Fitting a nanobody to a strand and helix of a cyanobacterial acetyltransferase

How do you grip a surface that is greasy in the middle and charged around the edges? On our target, a putative acetyltransferase from Cyanophyceae, a beta strand lies beside a helix. The strand offers backbone hydrogen bonds, hydrophobic side chains lie between the two, and arginines and glutamates flank them. Our binder, a nanobody, has to negotiate that mixture. Every structure here is computed, and every verdict on binding comes from calculation rather than experiment.

Here is the target: MTKPQWATLSTEFIAQARQHLHYQAFVAEVAGTIVGSAGGQRFDGLYPWIFSYSDRQYGYIWGIYVEPDYRHRGIATRLTQLTVEHLRGIGCTRVVLNAAPKARPLYQRLGFIDSNLMQLDLNETKLP

And here is the starting nanobody: EVQLVESGGGLVQAGGSLRLSCVASGIIDDDHTMAWYRQPPGNERDWVATILGDVLFYADSVKGRFTVSRDNAKNTLYLQMNSLEPEDTATYYCWDYNREIWGQGTLVTVSS

This is the structural model for those sequences.
């Protein structure tokens, strides 16, 4: 074993996302210290091609984080808005994200609504 | 009504620096959210940086190289651009979120 393969794969993923999926990261600073971040990109894998390209252009937001001491100052809201503005600007017509339960009110105030996505954990599930 | 006028663009070699200015004809204070956007040739506008009070927001591609700041007494927004790369070649625009107005843009060309 020479070097972490996952670090190389992560770097390659980000480079590919920037080039092909218009990945953009956003950071918030206060007095030179990074206190929050978010990321967004085009997302082609949510639906079969017939629903994704012919009818809808999806964007995905991931990695929204704000340091505890800087929460409740509107930073997460602004990071989300910046990410949405980016995705709109590259032609997305819808934006999706996975919301932690405690973060749902923030997204609801910005106009996000629940979707009909469901998940099944294949490692723990017994089918009838 | 209020106008935003950018200046400071030009031709610079990779690794160089430029400072852009955006002068507003009206008040831009700590309650105004101001931003820099850029439009590379043949592409859509991309967000670069935003300032709201003492909170600075940056696109990851410019973090550590670009610094946004404002001088409220001069109603001026600045973008200090260091370690410029050819990918930074674009027309740079000032945006006032509160008034929803754009400046006219200033061209930055970074040669390799």
């Amino acid at each position: 074993m020479t070097k972490p393969q996952w670090a190389t794969l992560s770097t390659e993923f980000i480079a590919q996302a920037r080039q092909h999926l218009h990945y953009q990261a956003f950071v918030a600073e206060v007095a030179g210290t990074i206190v929050g971040s978010a990321g967004g990109q085009r997302f082609d894998g949510l639906y079969p091609w017939i629903f994704s390209y012919s009818d809808r252009q999806y964007g995905y937001i991931w990695g929204i984080y704000v340091e505890p001491d800087y929460r409740h100052r509107g930073i997460a809201t602004r990071l989300t808005q910046l990410t949405v503005e980016h995705l709109r600007g590259i032609g997305c017509t819808r934006v999706v994200l996975n919301a932690a339960p405690k973060a749902r009110p923030l997204y609801q105030r910005l106009g996000f609504i629940d979707s009909n996505l469901m998940q099944l954990d294949l490692n723990e599930t017994k089918l009838p | 009504e209020v106008q935003l006028v950018e200046s400071g663009g030009g031709l610079v070699q990779a690794g160089g620096s430029l400072r852009l200015s955006c002068v507003a004809s009206g008040i831009i204070d700590d309650d105004h959210t101001m931003a820099w956007y850029r439009q590379p040739p043949g592409n859509e506008r991309d967000w670069v940086a935003t300032i709201l009070g003492d909170v600075l927001f940056y696109a990851d591609s410019v973090k550590g190289r670009f610094t946004v700041s404002r001088d409220n007494a001069k109603n001026t927004l600045y973008l200090q651009m260091n370690s410029l790369e050819p990918e930074d070649t674009a027309t740079y625009y000032c945006w006032d979120y509160n008034r929803e107005i754009w400046g006219q843009g200033t061209l930055v060309t970074v040669s390799s």

Numbering runs sequentially along each chain, without antibody conventions. The binder's CDR2 loop runs along the target strand and reaches across to the helix, with further contacts from the framework and CDR3. A script picks the mutations, and each design is built on and compared with the current lead, initially this starting sequence.

We begin with D54V and L56F, both in CDR2. Per the model, binding moves sharply downward. In the lead, the binder's D54 forms a salt bridge with target R73, and its L56 makes a backbone hydrogen bond with target E29. Valine cannot keep that bridge, but the variant has no reliable placement, and this pair alone cannot tell us which mutation is responsible.

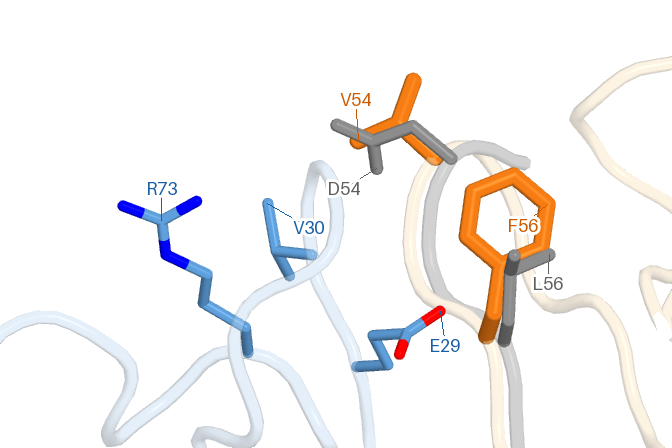
D54V and L56F near target E29, V30 and R73, with old side chains in gray, new ones in orange and target residues in blue. Only one of the repeated predictions is pictured each time, with dashes for its possible hydrogen bonds; a bond that most other predictions lack is treated as absent in the text.

Next the binder is changed by F57V, also in CDR2, and what follows is a large predicted impairment. F57 nestles against target A28, R78, L79 and L82, spanning strand and helix. With valine, the model cannot settle on a complex. Presumably this short side chain leaves too much of the hydrophobic patch uncovered.

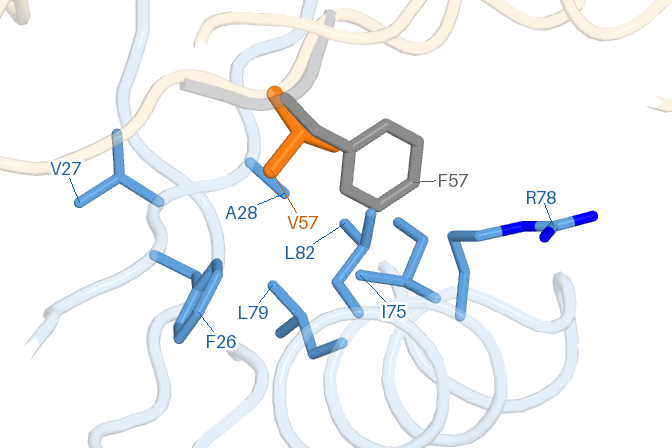
F57V, laid onto the lead's pose, among target A28, I75, R78, L79 and L82.

According to the prediction, the V55D variant binds far worse than the current lead. V55, in CDR2, rests against target V30 and I75. Aspartate gives no dependable pose, plausibly because it brings a charge that wants water to a nonpolar spot.

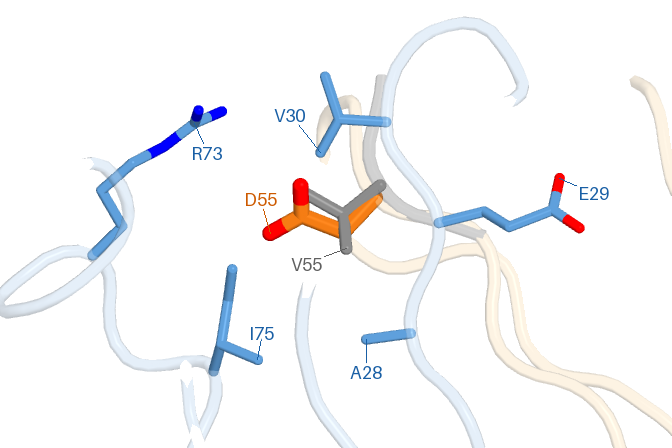
V55D, superimposed on the lead's pose, near target V30, R73 and I75.

Now we set a CDR1 variant, D31I with H32D, against the lead, and its modelled binding is inferior. Neither original residue touches the target consistently, yet the variant's placement is uncertain. The contacts do not explain this one.

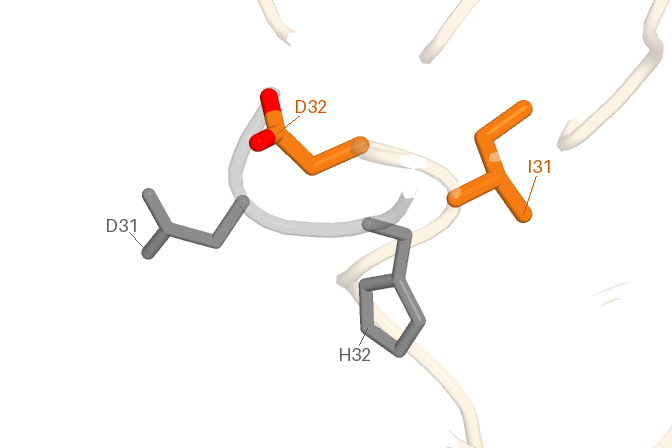
D31I and H32D, laid onto the lead's pose, with no target residue close enough to draw.

With F57W, predicted binding falls steeply. Tryptophan is aromatic too, but the model finds no convincing replacement for the way F57 sits against target A28 and the helix. Since valine also fares badly, I infer a space with a preferred size and shape, for which a double ring may be too bulky.

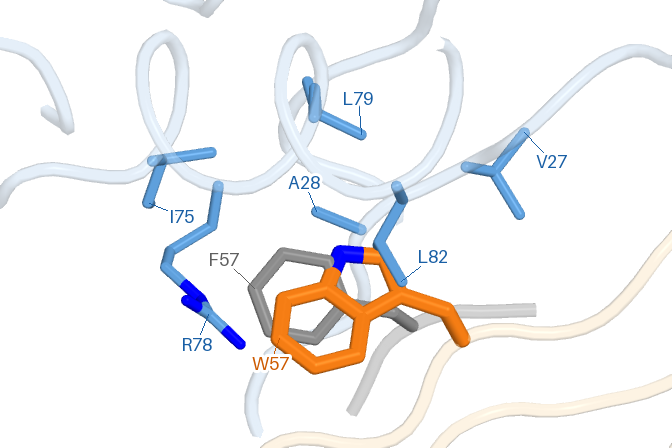
F57W beside target A28, I75, R78, L79 and L82.

Take L56F by itself. The computed effect is an impairment, with no trustworthy pose, though a milder one than when D54V accompanies it. The binder's L56 bonds to target E29 through its backbone, which phenylalanine could also do, so the contact gives no clear reason for the loss.

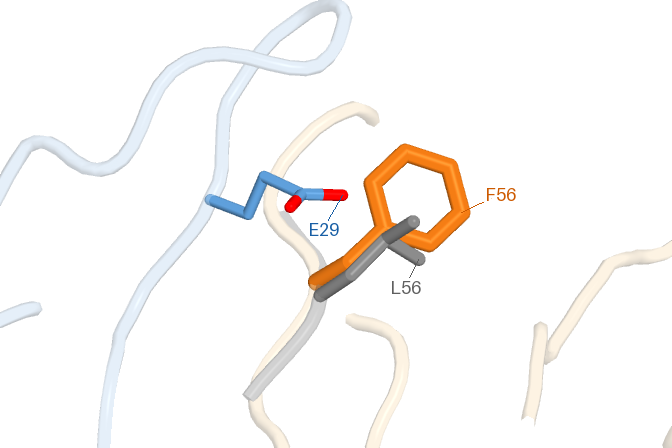
L56F next to target E29.

The D54R variant is predicted to bind much more weakly than the current lead, and its position on the target is unresolved. Here an acid paired with target R73 becomes another arginine, probably turning attraction into repulsion.

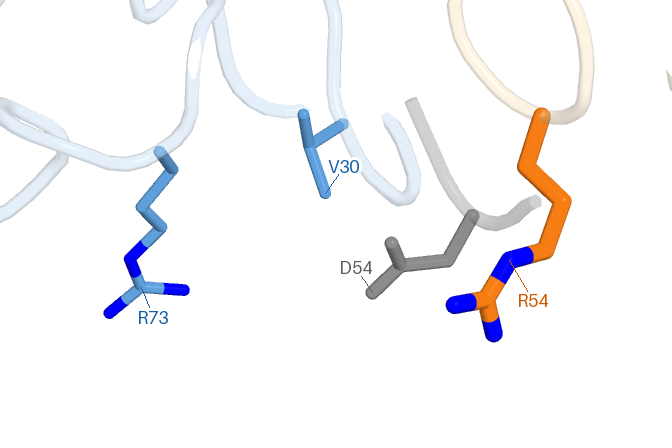
D54R near target V30 and R73.

We compare D54G plus L56F with the lead, and expected binding is far poorer. No clear complex emerges. Glycine removes the side chain that pairs with target R73, and because the drop exceeds that of L56F alone, the change at 54 appears to add its own cost.

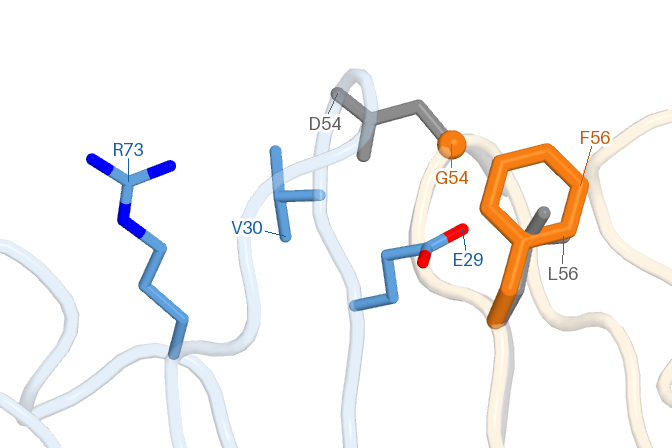
D54G and L56F with target E29, V30 and R73.

After Y58M, in CDR2, the model has binding moving upward. The binder's Y58 makes a backbone hydrogen bond with target V27 and lies against V27 and E29, whereas methionine only grazes V27. In the framework, D60 also loses its close fit with target A25, and K63 with target I34. A flexible side chain might sit more comfortably on this strand, but the contacts themselves do not account for the gain. Y58M is carried forward in the new lead.

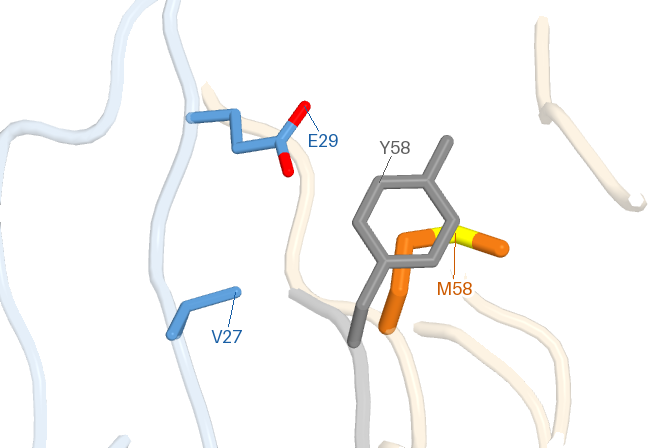
Y58M beside target V27 and E29.

We now change the binder by D54A, and the predicted result is severe weakening, without a reliable pose. Alanine introduces neither bulk nor positive charge, so the simplest reading is that the salt bridge to target R73 is itself needed.

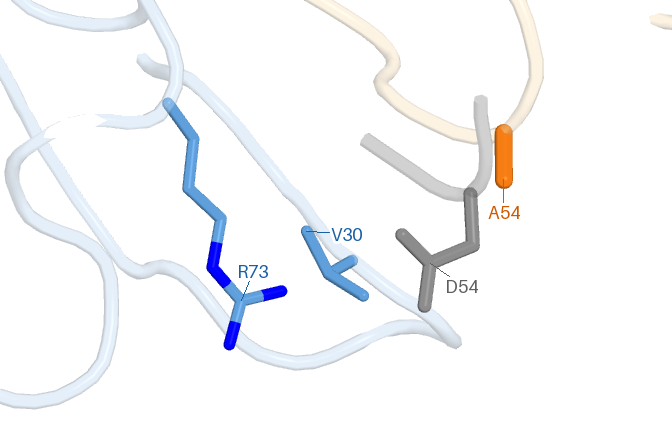
D54A near target V30 and R73.

The variant combining V55T with E100L, in CDR3, is modelled to bind far worse than the current lead, and it cannot be placed with confidence. The binder's V55 here touches target A28, V30 and I75, while E100 has no stable contact. Threonine resembles valine in shape but brings a hydroxyl to that greasy spot. Polarity would fit the V55D result, although E100L could share the blame.

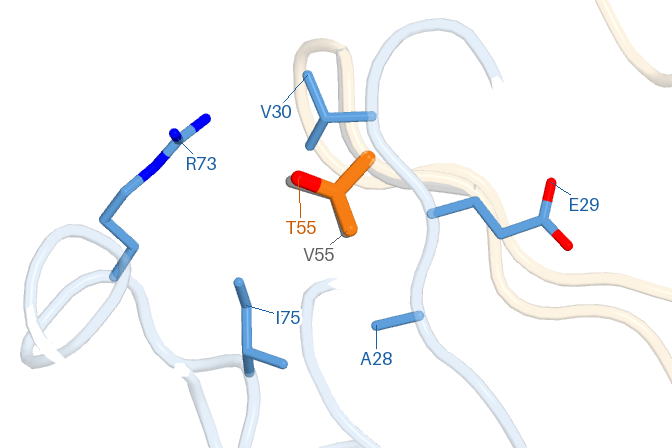
V55T, overlaid on the lead's pose, near target A28, V30 and I75.

Set against the lead, L56A comes out much inferior in computed binding, again with an uncertain pose. Alanine retains the backbone groups that bond to target E29, so that contact offers no explanation. With both larger and smaller replacements losing, leucine may help hold CDR2 in shape, but that is conjecture.

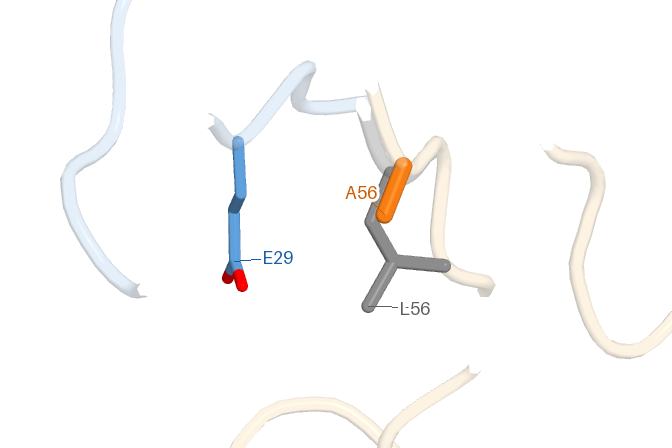
L56A next to target E29.

With D54S and the CDR3 mutation Y97S, predicted binding drops a long way, and the model reaches no firm arrangement. Serine lacks the charge to pair with target R73, and the binder also gives up a tyrosine that brushes target R78, L82 and E85. The other results at 54 make the lost bridge a suspect, but neither mutation is isolated.

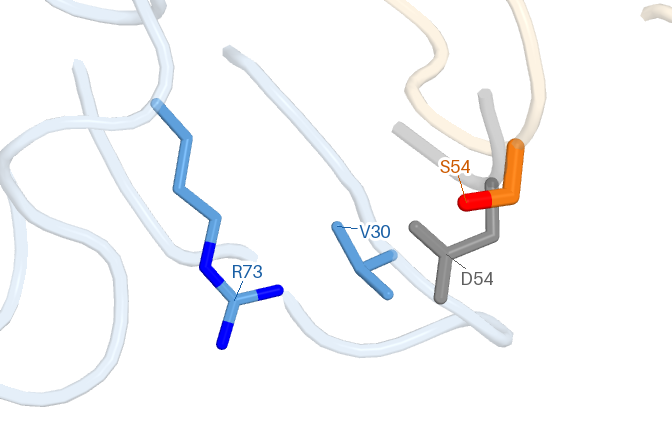
D54S near target V30 and R73.

Make D54G alone, and what follows in the model is a heavy loss of binding, with no credible pose. So glycine is costly even without L56F. Every replacement we have seen at 54 removes the negative charge facing target R73, and that is the likeliest common cause.

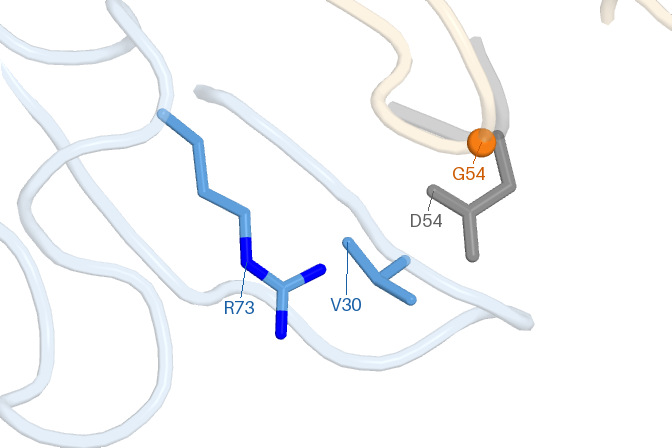
D54G with target V30 and R73.

The variant carrying L52E and F57Y, both in CDR2, is predicted to bind far better than the current lead. The binder's L52 only skims target R73 and G74, whereas glutamate forms a salt bridge with target R78. Y57 keeps the phenylalanine's contacts with target A28, I75, R78, L79 and L82. Along the strand, binder M58 and D60 gain backbone hydrogen bonds to target V27 and A25, and D60 fits against A25 again, although framework Y37 loses its hydrogen bond to target E85. The new charge pair is an attractive explanation, but we cannot divide the credit. Both mutations enter the lead.

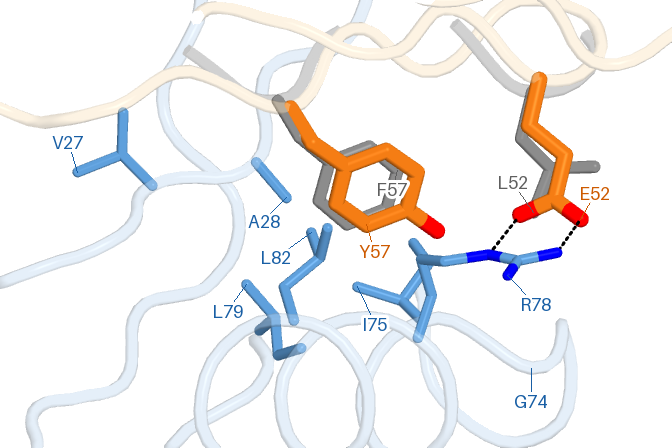
L52E and F57Y near target A28, G74, I75, R78, L79 and L82.

When T50Y, in CDR2, is compared with that lead, its modelled binding is superior. Threonine hardly reaches target L82, while tyrosine lies against it. In the binder's framework, Y37 regains its hydrogen bond to target E85 and presses against it, and D46 gains a hydrogen bond to target H86. The ring probably fills spare room and steadies the binder along the helix. We keep T50Y.

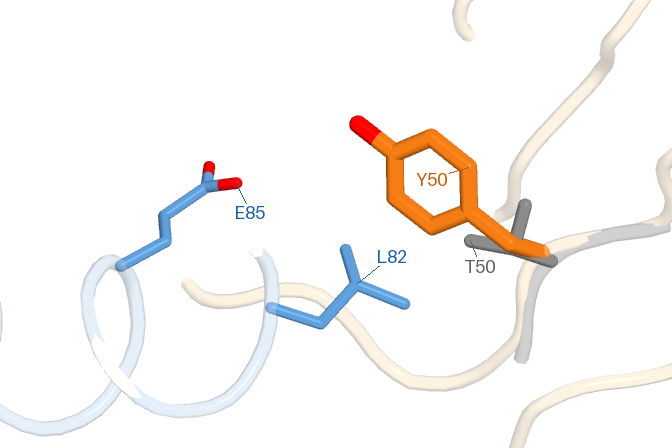
T50Y beside target L82 and E85.

Per the model, Y57L sends binding sharply downward. The binder's Y57 covers target A28, R78, L79 and L82, and with leucine there is no well-defined complex. Leucine is hydrophobic, so greasiness alone seems insufficient. Taken with valine and tryptophan, this suggests a site suited to a flat, six-membered ring.

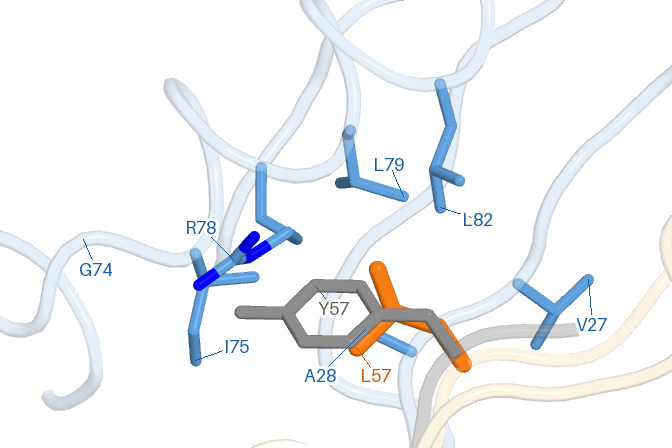
Y57L among target A28, I75, R78, L79 and L82.

The best design overall therefore carries T50Y, L52E, F57Y and Y58M. It is predicted to bind far better than the starting nanobody, and the model is confident about its interface.

Its sequence is: EVQLVESGGGLVQAGGSLRLSCVASGIIDDDHTMAWYRQPPGNERDWVAYIEGDVLYMADSVKGRFTVSRDNAKNTLYLQMNSLEPEDTATYYCWDYNREIWGQGTLVTVSS

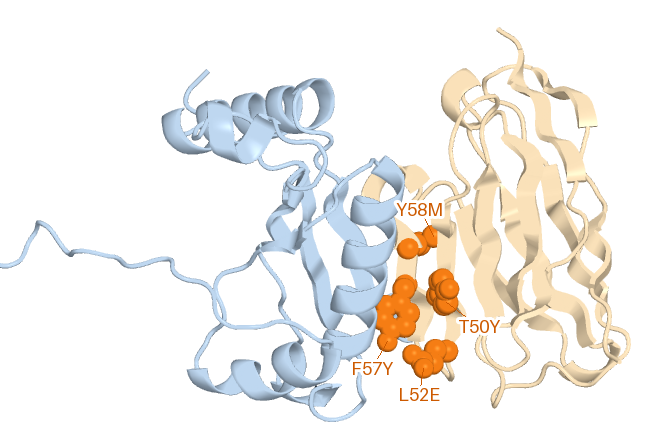
The whole final complex, with the target in pale blue, the binder in pale orange and side chains that differ from the start as orange spheres.

So what does this target want? At the center, the predictions favor phenylalanine or tyrosine at binder position 57, between target A28 and the helix, and a small nonpolar valine at 55 against target V30 and I75. Tyrosine at 50 extends the cover over target L82. At the rim they favor acids facing arginines: binder D54 for target R73 and, with the caveat that it arrives alongside F57Y, binder E52 for target R78.

Along the strand, the backbones of binder L56, M58 and D60 pair with target E29, V27 and A25. Leucine is preferred at 56 and methionine over tyrosine at 58, for reasons the contacts leave open. The binder's framework supports all this, with W47 on target F26 and L82, Y37 and D46 bonding to target E85 and H86, and D60 and K63 bridging to target R18 and E29, though none of these binder positions is tested by mutation.

What the predictions discourage is removing the acid at 54, putting charge or probably any polarity at 55, swapping leucine 56 for alanine or phenylalanine, and giving 57 an aliphatic side chain or a double ring. And as the CDR1 pair suggests, a position with no steady contact is not necessarily free to change.